The surface this nanobody covers on the bacterial small ribosomal subunit protein uS11 is mostly a face of β-strands, bordered by loops and stretches of helix. Exposed aromatic side chains lie on the strands, with charged ones nearby.

Target sequence: MARTAKRTLASGTLFIQATYNNTMVTLADKEGNTVAWSSSGALGFSGAKKGTPFAAAKVGELLGEKAAMMGVKEVDVVIRGVGSGRESALRGFAGKGIEVTRIADDTPVPHNGPRPPKPRRI

Starting nanobody: QLQLVESGGGLVQAGGSMRLSCAASGSIINYLMGWHRQAPGKQRELVAAILNDDAQYDDSVKGRFTISRDNTKNTVYLQMNSLKVEDTAVYYCARFRAKRNEWDYWGQGTQVTVSS

Here is the predicted structure of the unmutated complex.
């Protein structure tokens, strides 16, 4: 980590992506730049435990702490995915005292979003 | 549109090392960049990602893999040490787009095969 001064941010958008095997949480500024992130795998959860509400809550708590250290007062929240941790991550984040001004569900309908090509099997 | 090209994969014996590279056709500054892998019959999983100098790792590779970036070359690296047979997978480089809440650009992937 560089020794630079803490990044400051008054408001932003919190993105929660909850899948069966991971919960990823990112904080972005109003221009859409990612300024902080973490995931359940990065916090030491493994296997099926990465997708649990408990792991998701820990990721949310960490992002709430990061946001508070940056001076964030309020966020919009966008949630994506059907994993069990989506609400738990939000609750963990909100427990750090940052105001949640609105919540949107951005879970895609089928075939939404980018996908890597599959390897060919001949 | 952004292109990502992985290289450096191949066959390696267990316990060995390998370095993957991901060359981007445009700036990666201030983007969350990640390496994912997909083993046969498994879902793709995030292995490591880096935002500026903040690197984070899946627990299965922590202490063995190191993600880094060179912003002047628009390149992300994955140094893989102490490789295990279970690390065998296709490795993909990706860029996270916050506005879309997803990884929106992906490379074609590079195969890593770890033999016992």

All structures and outcomes here are computed, and none has been tested by experiment. Residues are numbered sequentially along each chain rather than by an antibody scheme, and every mutation is in the binder.

The first mutant is Gln56Leu/Tyr57Leu, in CDR2. Gln56 lies against target Trp37, Ser38 and Ala42, hydrogen bonding to Ser38 and the Trp37 backbone, while Tyr57 grazes target Gly41 and Ala42. The predicted interaction suffers badly, and the starting design remains the running best. No reliable pose emerges. Leucine cannot make glutamine's side-chain hydrogen bonds, though losing the tyrosine may also matter.

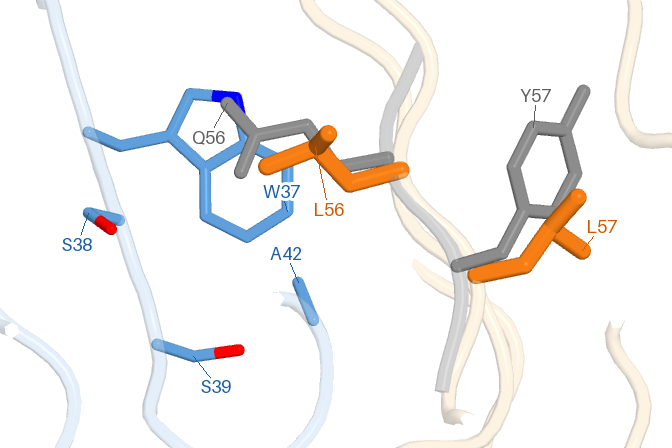
Gln56Leu/Tyr57Leu beside target Trp37, Ser38, Ser39 and Ala42, with old side chains gray, new ones orange and target residues blue. In every panel, a dashed line is a polar contact in that particular model; only those that persist from model to model count as bonds in the text.

Gln56Met/Arg100Lys replaces the same glutamine along with CDR3's Arg100, whose backbone hydrogen bonds to target Arg80. Checked in silico, it looks like a major downgrade and is dropped. The binder cannot be placed with confidence. Methionine also lacks glutamine's amide, a plausible cause that cannot be separated from the lysine's effect.

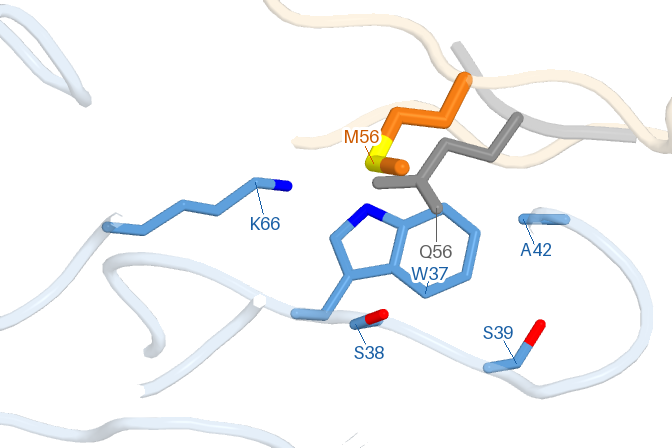
Gln56Met near target Trp37, Ser38, Ala42 and Lys66.

Ala98His/Lys99Asn changes CDR3, where Ala98 lightly contacts target Phe15, Ala28, Gly32 and Thr34, and Lys99 rests on Gly32. It leaves the modelled hold looser than the running best's and is set aside. The pose is uncertain, but a histidine ring may crowd the space around position 98.

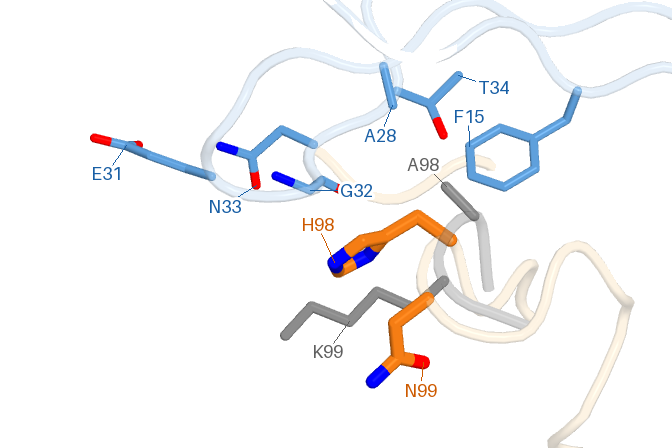
Ala98His/Lys99Asn among target Phe15, Ala28, Gly32 and Thr34.

Asn30Ser/Asp53Glu alters a CDR1 residue that brushes target Thr34 and a CDR2 residue with no lasting contact. The computed interaction is essentially unaffected, so neither mutation is kept. Ser30 still brushes Thr34 and Glu53 finds no partner, suggesting that these side chains contribute little here.

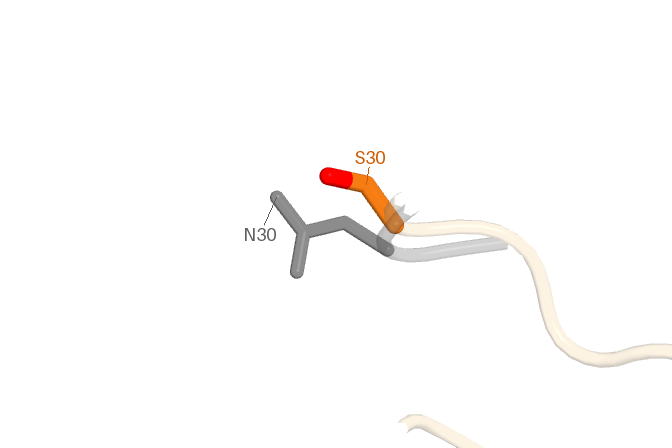
Asn30Ser, with no target residue near enough to draw.

Asp104Asn removes a charge from a CDR3 residue that makes no steady target contact. In silico it looks like a wash, and Asp104 stays. The asparagine is equally unengaged, which probably explains the indifference.

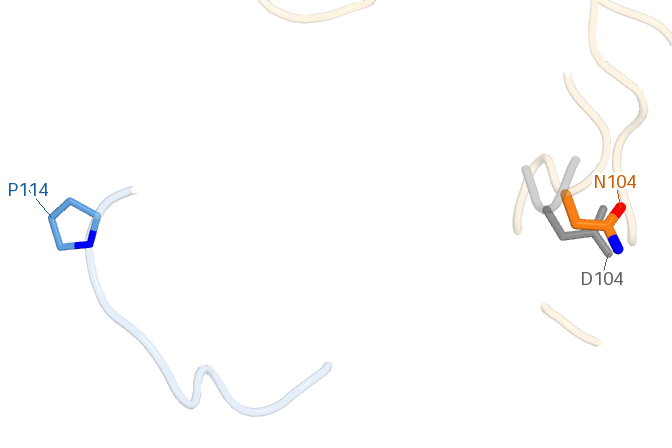
Asp104Asn with target Pro114.

Phe96Tyr adds a hydroxyl to a CDR3 ring lying against target Met24 and Thr26. The predicted hold is tighter, and this mutant becomes the running best. Tyr96 keeps the same partners, while binder Asn101 loses its hydrogen bond to the backbone of target Ile16. The contacts do not explain the gain.

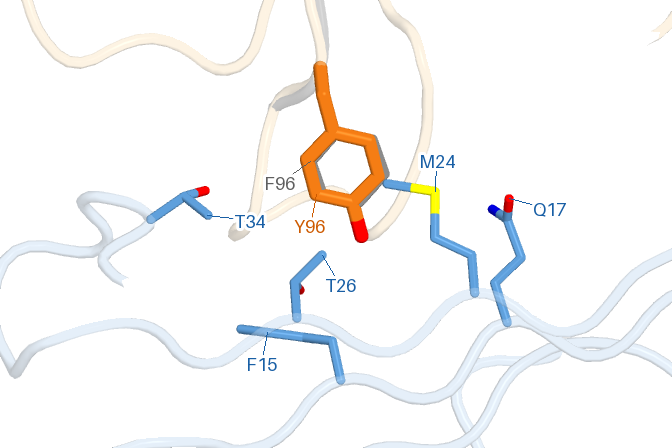
Phe96Tyr beside target Phe15, Gln17, Met24 and Thr26.

In Ala98Glu/Arg100Ser, the outgoing alanine now presses on target Phe15, and the arginine's backbone bonds to target Arg80. The modelled interaction suffers greatly, and the pair is discarded. No dependable pose is found. A larger, charged side chain may fit poorly beside Phe15, although the serine could share responsibility.

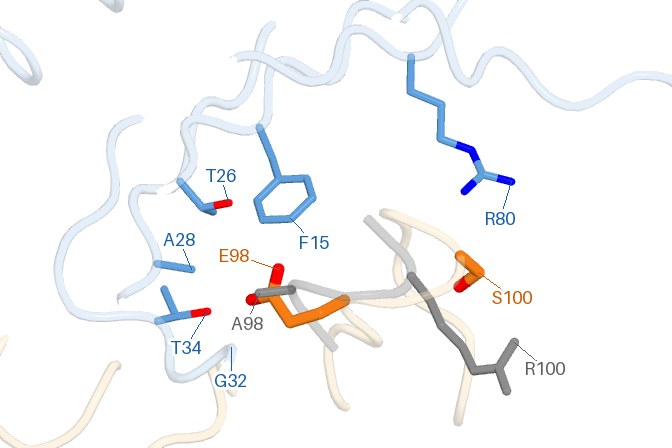
Ala98Glu/Arg100Ser with target Phe15, Ala28, Thr34 and Arg80.

Asp58Thr/Lys99Tyr replaces a CDR2 aspartate that forms a salt bridge with target Lys50, and the lysine resting on target Gly32. Computationally this is a steep downgrade, and it is not kept. Tyr99 adds packing against target Phe15, and binder Asp54 pairs with target Lys66. However, Thr58 only grazes target Gly41, binder Asp59 loses its backbone bond to Gly41, and Gln56 lets go of target Ser38. The new contacts apparently cannot repay these losses and the missing Lys50 bridge.

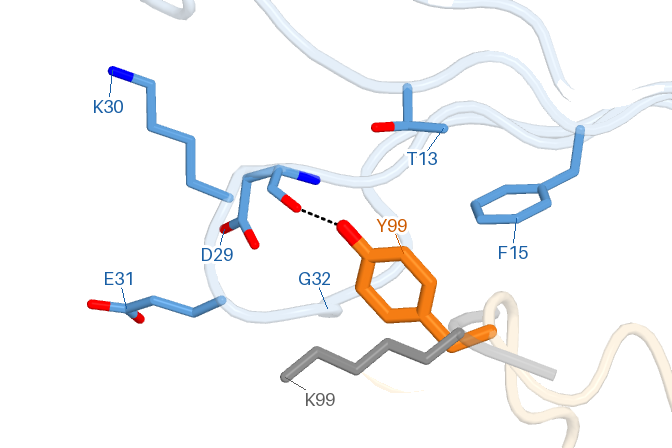
Lys99Tyr near target Thr13, Phe15, Glu31 and Gly32.

Ala98Gly/Arg100Val removes the methyl group against target Phe15 and replaces the arginine whose backbone bonds to target Arg80. It leaves the expected hold tighter, and both mutations join Tyr96 in the running best. The pose shifts: Gly98 skims target Phe15, Ala28, Asp29, Gly32 and Thr34, and Val100 meets target Val78. Binder Asn30 gains contact with target Asn33 and a backbone bond to Thr34, the backbone of framework Arg44 bonds to target Asn21, and Gln56 gives up its hydrogen bonds. Glycine may let the loop settle differently, while valine offers a hydrophobic match for Val78.

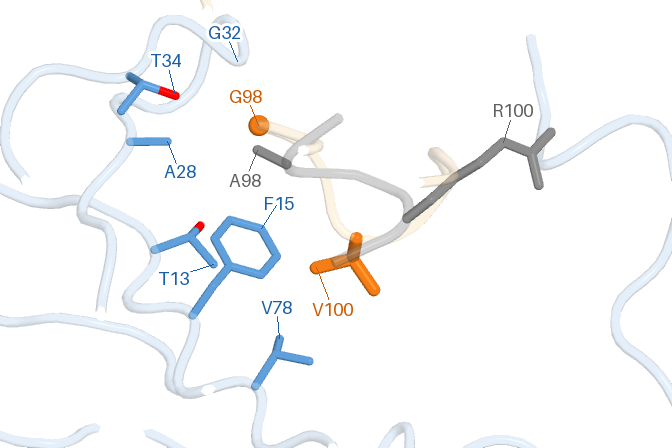
Ala98Gly/Arg100Val among target Phe15, Ala28, Thr34 and Val78.

Ala55Pro/Lys99Arg changes a CDR2 alanine with no stable contact and the lysine now lying against target Glu31 and Gly32. The predicted interaction benefits, and both are carried forward. Arg99 stays on Gly32 and hydrogen bonds to the Glu31 backbone, a natural role for a guanidinium group. That may be the gain, though Pro55, still without a partner, could help by stiffening its loop.

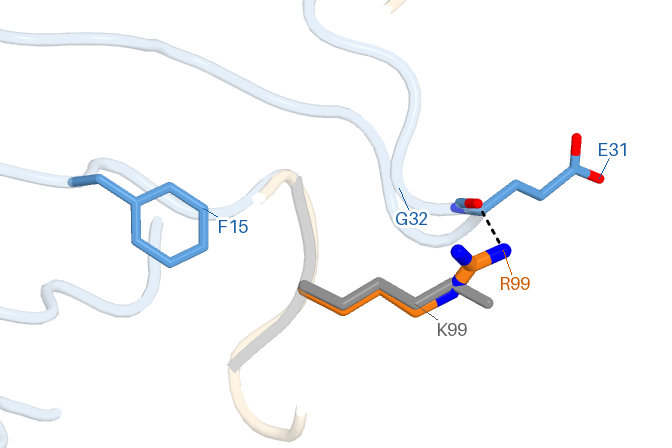
Lys99Arg beside target Phe15, Glu31 and Gly32.

Val100Pro swaps the residue lying on target Val78. Checked in silico, it comes out about even, so valine stays. Proline keeps Val78 and also reaches target Thr13, suggesting that either compact nonpolar residue serves.

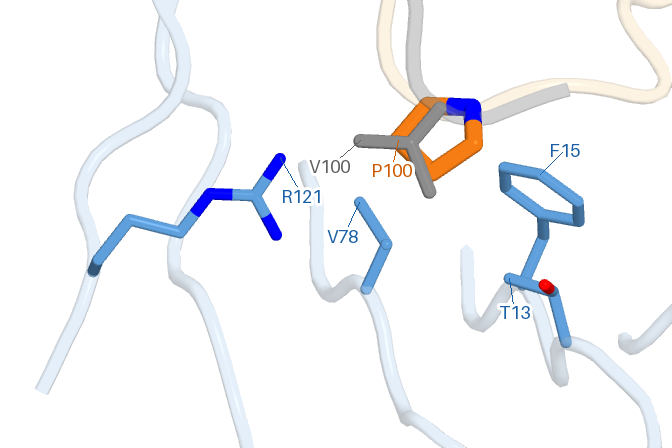
Val100Pro with target Thr13, Phe15 and Val78.

Gln56Val/Gly98Ser changes the glutamine resting on target Trp37 and Ala42 and the glycine skimming target Phe15 and its neighbors. The modelled hold is far looser, and the running best stands. With no trustworthy pose, crowding at 98 and poorer packing at 56 both remain possible.

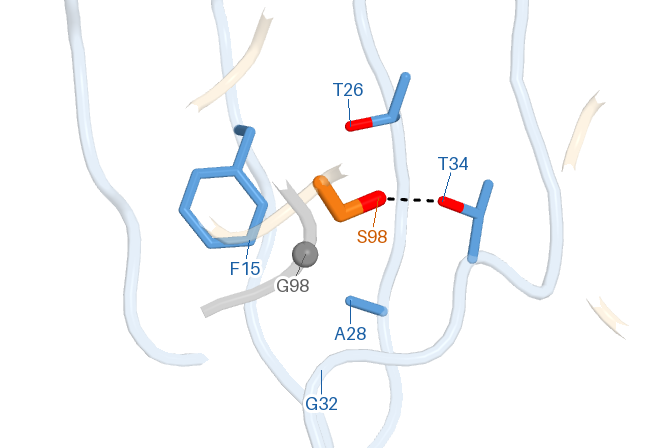
Gly98Ser among target Phe15, Thr26, Ala28, Gly32 and Thr34.

Tyr31Asn/Asp58Asn replaces a CDR1 ring in light contact with target Gly32 and Thr34, and neutralizes the aspartate paired with target Lys50. The computed interaction suffers severely, and the mutant is dropped. Its placement is unresolved. Losing the salt bridge would fit the earlier Asp58Thr mutant, but neither tests position 58 alone.

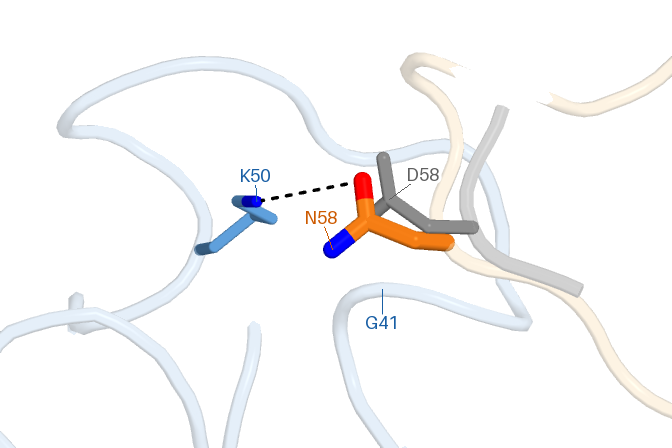
Asp58Asn near target Gly41 and Lys50.

Gly98Ala restores the original methyl where glycine skims the patch around target Phe15. In silico it looks like a large downgrade, so glycine stays. Ala98 presses on Phe15 and the pose shifts. Gln56 regains its hydrogen bonds, but Asn30 loses target Asn33 and its bond to Thr34, and framework Gln43 leaves target Tyr20. This mutation isolates position 98: in this background, even a methyl seems to prevent the favored seating.

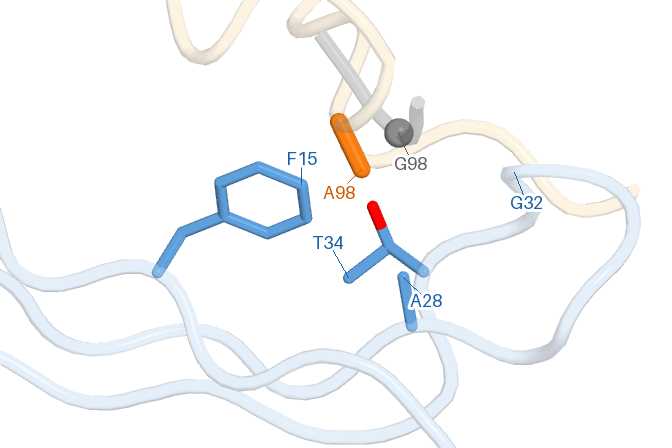
Gly98Ala beside target Phe15, Ala28, Gly32 and Thr34.

Leu51Pro/Arg97Tyr replaces a CDR2 leucine covering target Thr34 through Trp37, and a CDR3 arginine that lies on target Phe15 and pairs with Asp106, close to the like-charged Arg80. It leaves the predicted hold much looser and is discarded. No convincing pose results. Proline may distort the backbone and shed hydrophobic contact, while tyrosine cannot form the salt bridge.

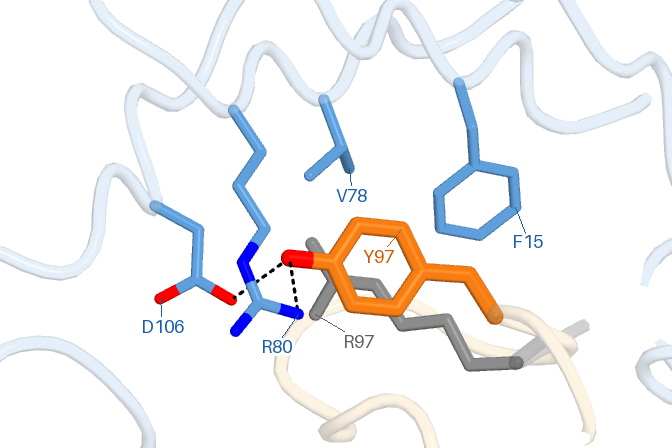
Arg97Tyr with target Phe15, Val78, Arg80 and Asp106.

Tyr31Asn/Ala49Ser changes the tyrosine grazing target Gly32 and Thr34 and a CDR2 alanine set against target Trp37. The modelled interaction suffers heavily, and neither mutation is kept. Asn31 has no steady contact, Ser49 and Gln56 hydrogen bond to Trp37, and Asp54 leans on it. The pose shifts, costing Asn30 its contacts with target Asn33 and Thr34, and Arg44 its bond to target Asn21. The added bonds seem not to compensate for the move, which either mutation could cause.

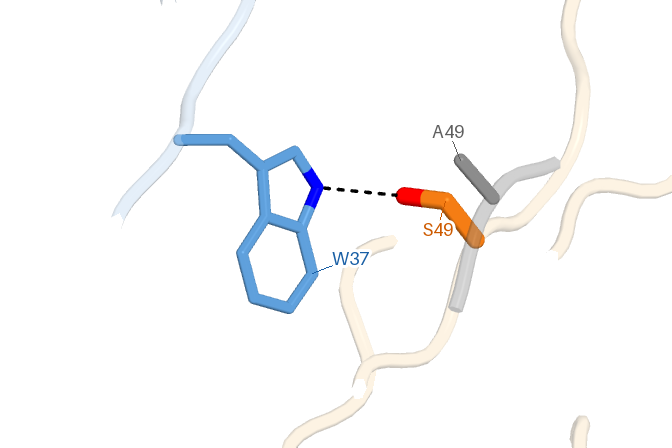
Ala49Ser beside target Trp37.

The best design overall carries Ala55Pro/Phe96Tyr/Ala98Gly/Lys99Arg/Arg100Val. Its interface is confidently modelled, and it is predicted to bind far better than the start.

Its sequence: QLQLVESGGGLVQAGGSMRLSCAASGSIINYLMGWHRQAPGKQRELVAAILNDDPQYDDSVKGRFTISRDNTKNTVYLQMNSLKVEDTAVYYCARYRGRVNEWDYWGQGTQVTVSS

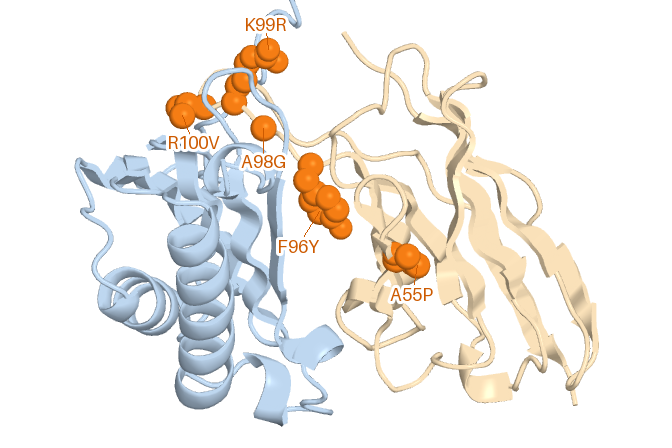
The whole final complex, with the target pale blue, the binder pale orange and side chains that differ from the start as orange spheres.

The predictions favor a binder that covers target Trp37 with nonpolar side chains, here Leu32, Leu46, Ala49 and Leu51, with Gln56 alongside. They favor complementary charges around that patch and across the strands: binder Glu45 and Asp58 for target Lys50, Arg97 for target Asp106, and Asp104 for target Arg80. These roles rest on modelled contacts and paired mutations, and Asp104 was tested only before its bridge appeared.

In CDR3, the clearest preferences are tyrosine over phenylalanine at 96, against target Met24, and glycine at 98, which goes with a backbone bond from binder Asn30 to target Thr34. Valine or proline at 100 suits target Val78, and arginine at 99 probably helps by reaching the backbone of target Glu31. The predictions argue against any side chain at 98 and, less directly, against neutralizing Asp58, putting proline at 51, replacing Tyr31 or Arg97, or making position 56 nonpolar. Extra hydrogen bonds near target Trp37 are not favored when they come at the expense of the binder's overall seating.